A nanobody against an archaeal THUMP domain

The starting design is a 122-residue nanobody modelled against a THUMP domain-containing protein from Nitrososphaerota, where it sits mainly on β-strands. The structures and all binding outcomes here come from computation, not experiment. Numbering is sequential along each chain.

Target: MTGSGQQGSAISVKARAICGPTESEEKIRQAIVRALGLTREPSFTAHKLTGVFGEPITVLETELAGMDAEAALRRLEESLPSGYLEAGTESAGRVKTIHVRLNKQFALLGVIQPVSEDAIKIEIRIRKEY

Starting nanobody: QVQLQESGGGLVQAGGSLRLSCAASGTTTSDDYYGWYRQAPGKEREFVATILSDGRMYYADSVKGRFTISRDNAKNTVYLQMNSLKPEDTAVYYCAVNHNDILINPSDADYWGQGTQVTVSS

Computed backbone of the complex, before any changes:
């Protein structure tokens, strides 16, 4: 049984993290892979932005569906307190959206640790079981 | 119910300046992610600038050094200061908000303002 029990089935899991100019994109991708419990690297999109001083910033993004999304949801449910997941949840009709923010450095080490800033941001969309 | 109202657009000569405002209600500028986008006739809406909840600011390459995004949390308002305006900056400018993450693609916006027209004449 997962900690939240009542989550339903995942439609999608989207993860994003900002990779600053001094950070390794490869390490940030691996941090996301480990945070989501994936056994192989998914497809990533890299969004290029410019900071206040002209510095390049990359936002790395991946989106999972199907069995990969379900597995990522179960990993996060197993690793995070139900109170945290409930606090991060919003609902619209038969869809719930859970927002999770994880420490990038701890995720690279395989450790799931919530953080408020400079996070791996995970959006989980769930179809509710009626 | 989040509402965003842009103002400050108008007609300006090339090289001039304008300051756009986005007044927010039903949400706060200190807790959320805001961005400015623009849409020229016949083109898709494109990213201009974003300000994160922690205050970090990012820009499209085409506007860096000329435009500055900022906020005034006491007035619950986000601004776009536009300097050295060029005719190619002519567009309807939209304010957008996302409660959870940085604004990059138009699909990231949870809510949009109505838009304000900026026209830069040569």
């Amino acid at each position: 049984m997962t900690g939240s029990g009542q989550q339903g089935s995942a439609i999608s899991v989207k993860a994003r993290a900002i990779c600053g100019p001094t950070e390794s994109e490869e390490k940030i991708r691996q941090a996301i892979v480990r945070a989501l419990g994936l056994t192989r690297e998914p497809s990533f999109t890299a969004h290029k932005l410019t900071g206040v001083f002209g510095e390049p910033i990359t936002v790395l993004e991946t989106e999972l569906a199907g069995m990969d999304a379900e597995a990522a949801l179960r990993r996060l449910e197993e690793s995070l307190p139900s109170g945290y997941l409930e606090a991060g949840t919003e609902s619209a009709g038969r869809v719930k959206t859970i927002h999770v923010r994880l420490n990038k450095q701890f995720a690279l080490l395989g450790v799931i640790q919530p953080v408020s800033e400079d996070a791996i941001k995970i959006e989980i969309r769930i179809r509710k079981e009626y | 119910q989040v509402q965003l109202q842009e103002s400050g657009g108008g007609l300006v000569q090339a090289g001039g300046s304008l300051r756009l405002s986005c007044a927010a209600s039903g949400t706060t500028t200190s807790d959320d992610y805001y961005g400015w986008y623009r849409q020229a006739p016949g083109k898709e809406r494109e990213f201009v600038a974003t300000i994160l909840s922690d205050g970090r600011m990012y820009y499209a390459d085409s506007v860096k050094g000329r435009f500055t995004i900022s906020r005034d949390n006491a007035k619950n308002t986000v601004y776009l200061q536009m300097n050295s305006l060029k005719p190619e900056d002519t567009a309807v400018y939209y304010c957008a908000v996302n409660h959870n993450d940085i604004l990059i693609n138009p699909s990231d916006a949870d809510y949009w303002g109505q838009g304000t027209q900026v026209t830069v004449s040569s």

In CDR3, D101 forms salt bridges with target R16 and K121, D108 also pairs with R16, and the I102 backbone hydrogen-bonds to that arginine. N100 reaches target H99, and I104 rests against target H47 and V59. From CDR2, Y58 covers target L49, G51 and I57, M57 meets target V52, and Y59 makes a backbone-to-backbone hydrogen bond with target T50. Framework F47 and K64 lean on target L49 and T50, and Y33 in CDR1 hydrogen-bonds to target K121. This design is the first baseline, the running best against which each trial is compared.

The first trial, I102H in CDR3, is a much poorer predicted binder. The isoleucine bonds to target R16 through its backbone, which histidine could also do, yet the variant has no reliable pose. The shape or hydrophobicity of the side chain probably matters too.

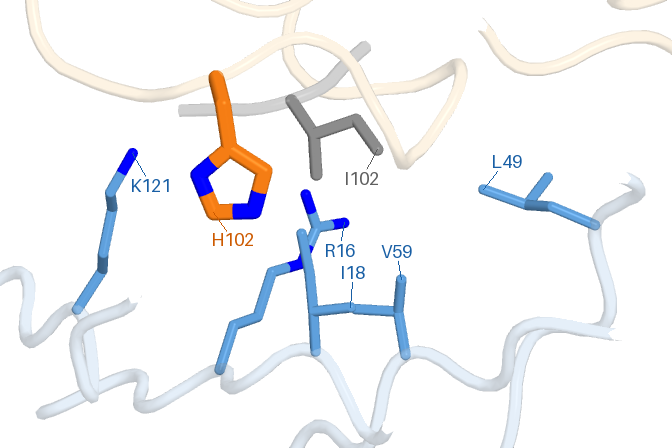
I102H laid onto the baseline pose, with the old side chain in gray, the new in orange, and target R16, I18, L49, V59 and K121 in blue. The close-ups each come from a single predicted structure, whose polar contacts are dashed; the text follows the consensus of the predictions, so the two can differ.

With N105Y, also in CDR3, predicted affinity falls sharply. The asparagine only grazes target R16 and H47, and with tyrosine the complex cannot be modelled confidently. There may be little room for a ring, or the loop may need asparagine for its shape.

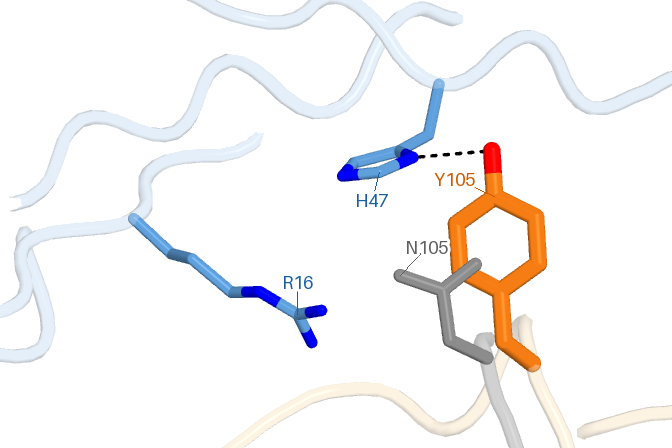
N105Y beside target R16 and H47.

Y58S in CDR2 leaves predicted binding about level, and the baseline stays. Serine keeps the contact with target L49 but gives up G51 and I57. Binder F47 loses target L49 and Y59 loses its backbone bond to target T50, while binder R56 settles against target I57, perhaps compensating in part.

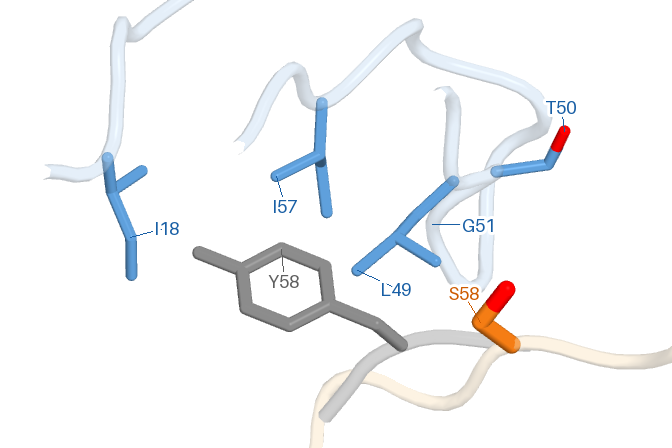
Y58S among target I18, L49, T50, G51 and I57.

N100H in CDR3 comes out ahead in the prediction and becomes the baseline. Histidine retains asparagine's hydrogen bond and packing with target H99, along with the backbone bonds to target R101 and K121. It also lies against target E90 and hydrogen-bonds to it. The likely benefit is a ring that can engage two polar partners at once.

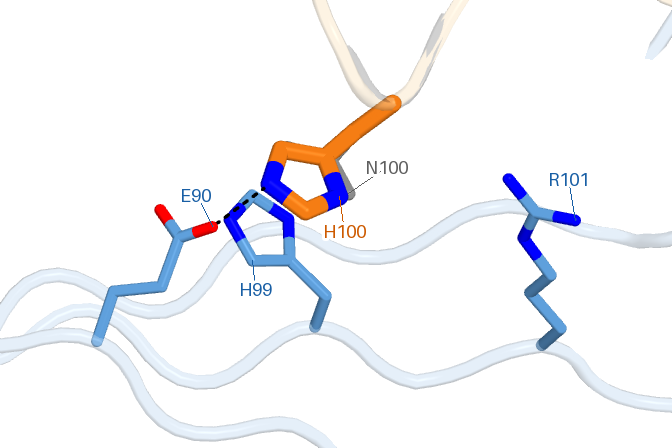
N100H with target E90, H99 and R101.

Predicted affinity rises with Y33R in CDR1, which is carried forward alongside N100H. The tyrosine's hydrogen bond to target K121 goes, and the arginine sits near target R101, a like charge. Binder H100 and D101 lose their bonds to K121 too. Meanwhile binder R56 gains a salt bridge with target D118, and Y58 trades target G51 for I18. The benefit may come from this wider resettling, since the arginine's own contact does not explain it.

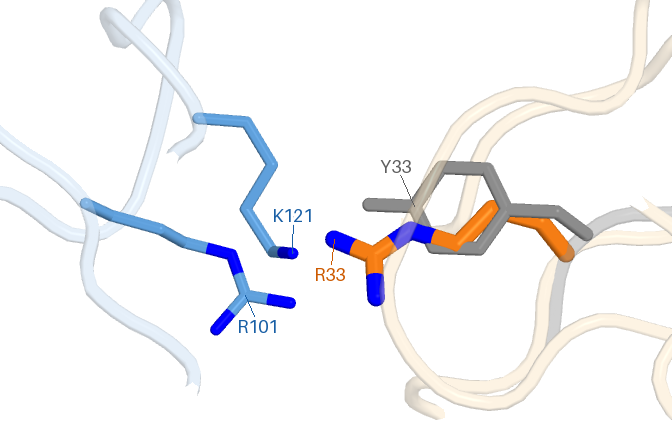
Y33R near target R101 and K121.

R33Q is predicted to bind more weakly than this baseline. Glutamine removes the positive charge beside target R101 and only brushes target K121. Relieving the apparent repulsion does not seem to repay the loss of arginine.

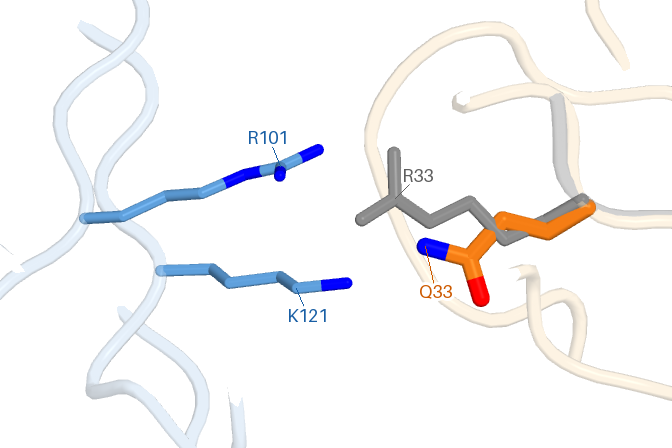
R33Q with target R101 and K121.

The reversion H100N comes out far behind in the prediction. Histidine's bonds to target E90 and H99 give way to an uncertain pose. Asparagine was workable alongside Y33, so the arrangement with R33 may depend more heavily on the histidine.

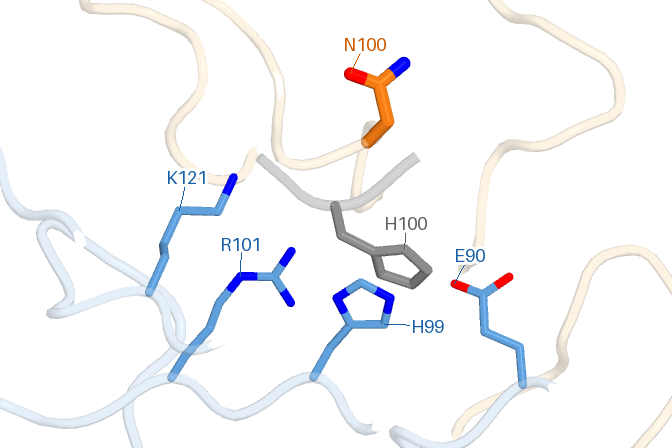
H100N among target E90, H99, R101 and K121.

For R33T, the fall in predicted affinity is large. The short threonine leaves the vicinity of target R101 and finds no lasting partner. Binder Y59 also loses its packing against target V52, and H100 against target E90, suggesting that position 33 influences how distant parts of the nanobody sit.

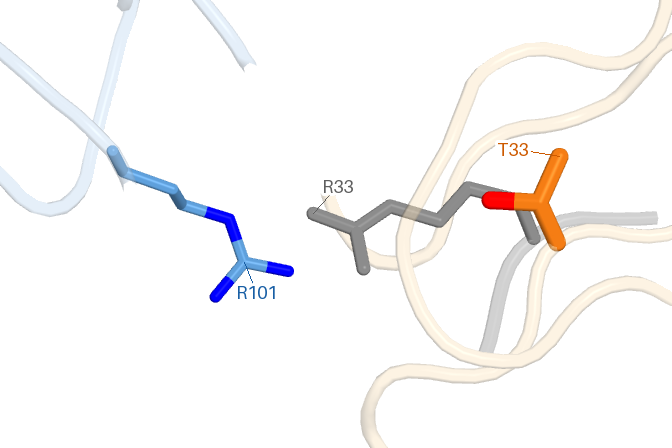
R33T near target R101.

R33E is a poorer predicted binder. Glutamate replaces the like-charge approach to target R101 with a salt bridge to target K121, which looks like an improvement on paper. Local charge pairing does not account for this result.

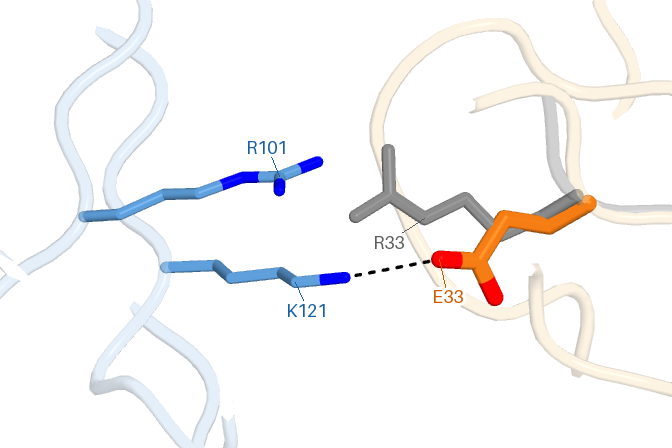
R33E with target R101 and K121.

Y58N is predicted to bind far more weakly. In this baseline the tyrosine spans target I18, L49 and I57, a hydrophobic patch that a small amide would cover poorly, and no trustworthy pose emerges. Serine was tolerated in the starting design, so either the ring matters more now that it reaches I18, or asparagine is particularly ill-suited.

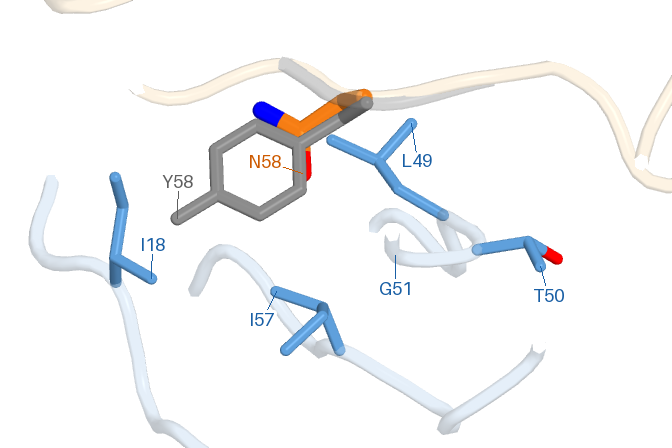
Y58N laid onto the baseline pose, with target I18, L49, T50, G51 and I57.

D54H in CDR2 lowers predicted affinity steeply. The aspartate lies against target E117 despite their shared charge, and histidine keeps that contact without the repulsion. However, binder H100 loses its hydrogen bond to target H99, while binder D61 gains one to target T50. The cost may lie in this shift across the interface.

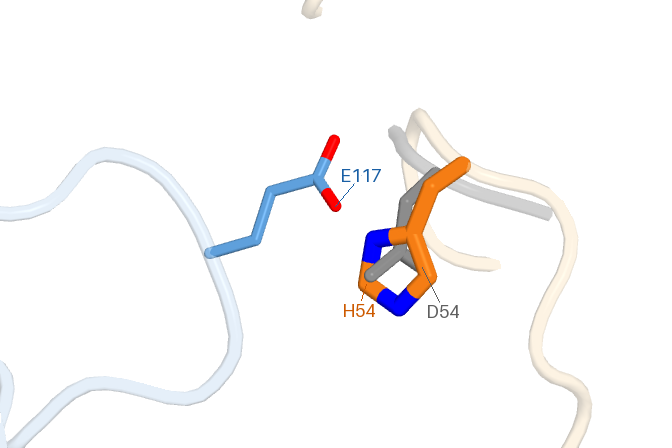
D54H beside target E117.

H100E also ends up far behind in the prediction. The histidine's contacts with target E90, H99 and R101 are lost to a pose too uncertain to interpret. Glutamate lacks the ring, cannot normally donate a side-chain hydrogen bond, and would face the negative E90, all plausible liabilities.

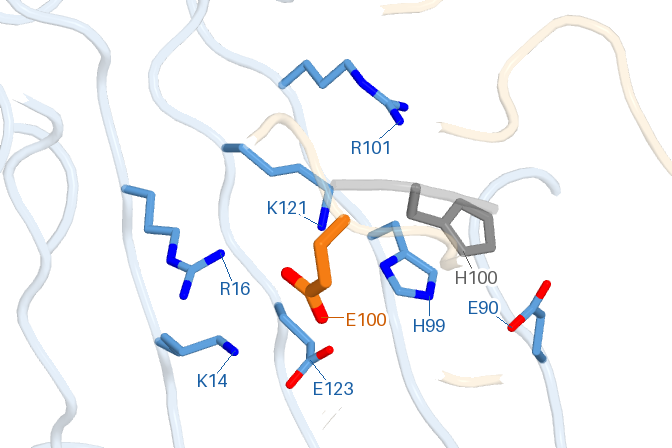
H100E laid onto the baseline pose, with target K14, R16, E90, H99, R101, K121 and E123.

I104V in CDR3 is a far poorer predicted binder. Isoleucine fits against target H47 and V59, whereas valine, just one carbon smaller, yields no dependable placement. A close hydrophobic fit may be needed, although the effect is surprisingly large for so small a substitution.

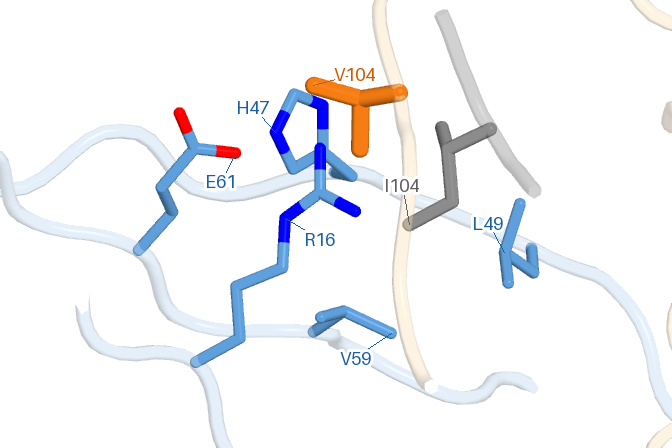
I104V laid onto the baseline pose, with target R16, H47, L49, V59 and E61.

M57Q in CDR2 is predicted to bind more tightly and joins the baseline. Both side chains rest against V52 in a target loop, so the contacts offer no clear explanation. Glutamine has similar reach, and its polar tip may be more comfortable if partly exposed to water.

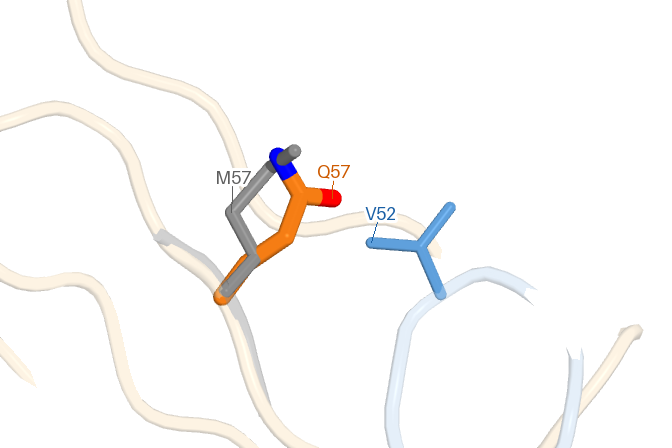
M57Q against target V52.

With I102R, predicted affinity drops a long way. The baseline's backbone bond to target R16 is replaced by an unresolved pose, as it was with histidine. Arginine could repel R16, but the two results together point more broadly to a poor fit for larger, polar side chains.

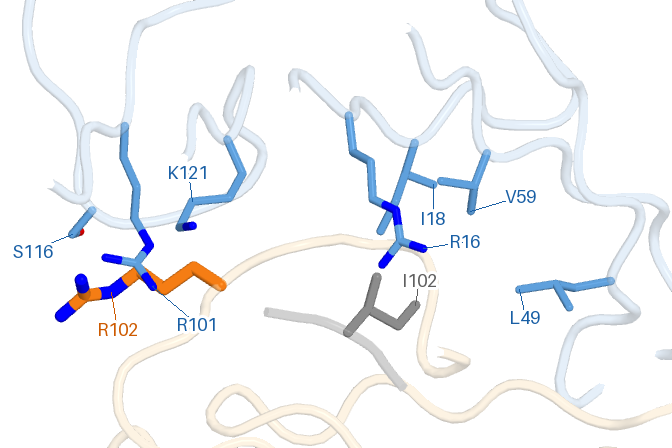
I102R laid onto the baseline pose, with target R16, I18, L49, V59, R101, S116 and K121.

R33K comes out behind in the prediction. Lysine, like arginine, puts a positive charge near target R101, so charge alone seems insufficient. Arginine's longer reach or flat guanidinium group may be what distinguishes it.

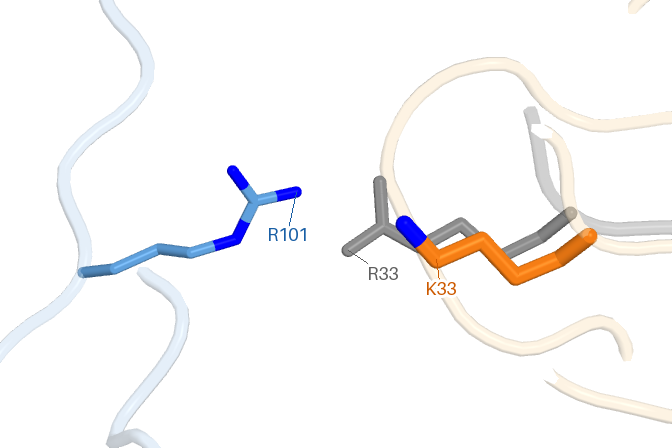
R33K near target R101.

The best design overall is Y33R+M57Q+N100H. It is a much better predicted binder than the start, and its interface is modelled with confidence.

Final nanobody: QVQLQESGGGLVQAGGSLRLSCAASGTTTSDDRYGWYRQAPGKEREFVATILSDGRQYYADSVKGRFTISRDNAKNTVYLQMNSLKPEDTAVYYCAVNHHDILINPSDADYWGQGTQVTVSS

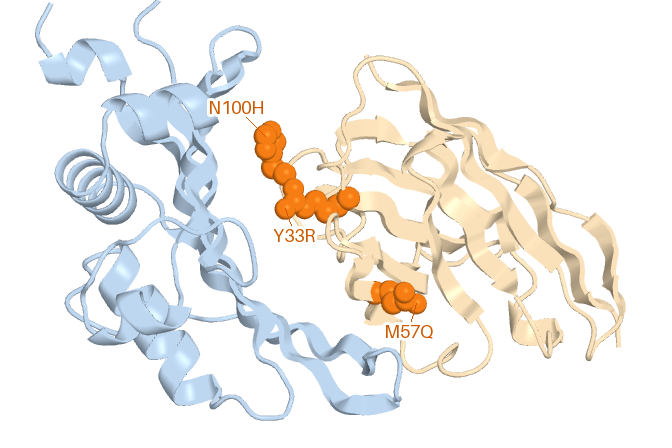
The final complex, with the target in pale blue, the nanobody in pale orange and the substituted side chains as orange spheres.

For this target, the predictions favor a CDR3 with histidine at 100 to bridge target E90 and H99, and isoleucines at 102 and 104, the latter against target H47, L49 and V59. Binder D101 and D108 supply acidic partners for target R16, though neither was varied. In CDR2, the favored arrangement has tyrosine at 58 over target I18, L49 and I57, and glutamine at 57 against target V52, supported by the Y59 backbone bond to target T50 and the R56 salt bridge to target D118. At binder position 33, arginine is preferred to every alternative tried.

The predictions argue against larger polar residues at binder position 102, a shorter side chain at 104, tyrosine at 105, asparagine at 58, and asparagine or glutamate in place of H100. They also discourage removing like-charge pairs on sight: binder R33 near target R101 and binder D54 near target E117 both look unfavorable, yet every replacement tried lowers predicted affinity.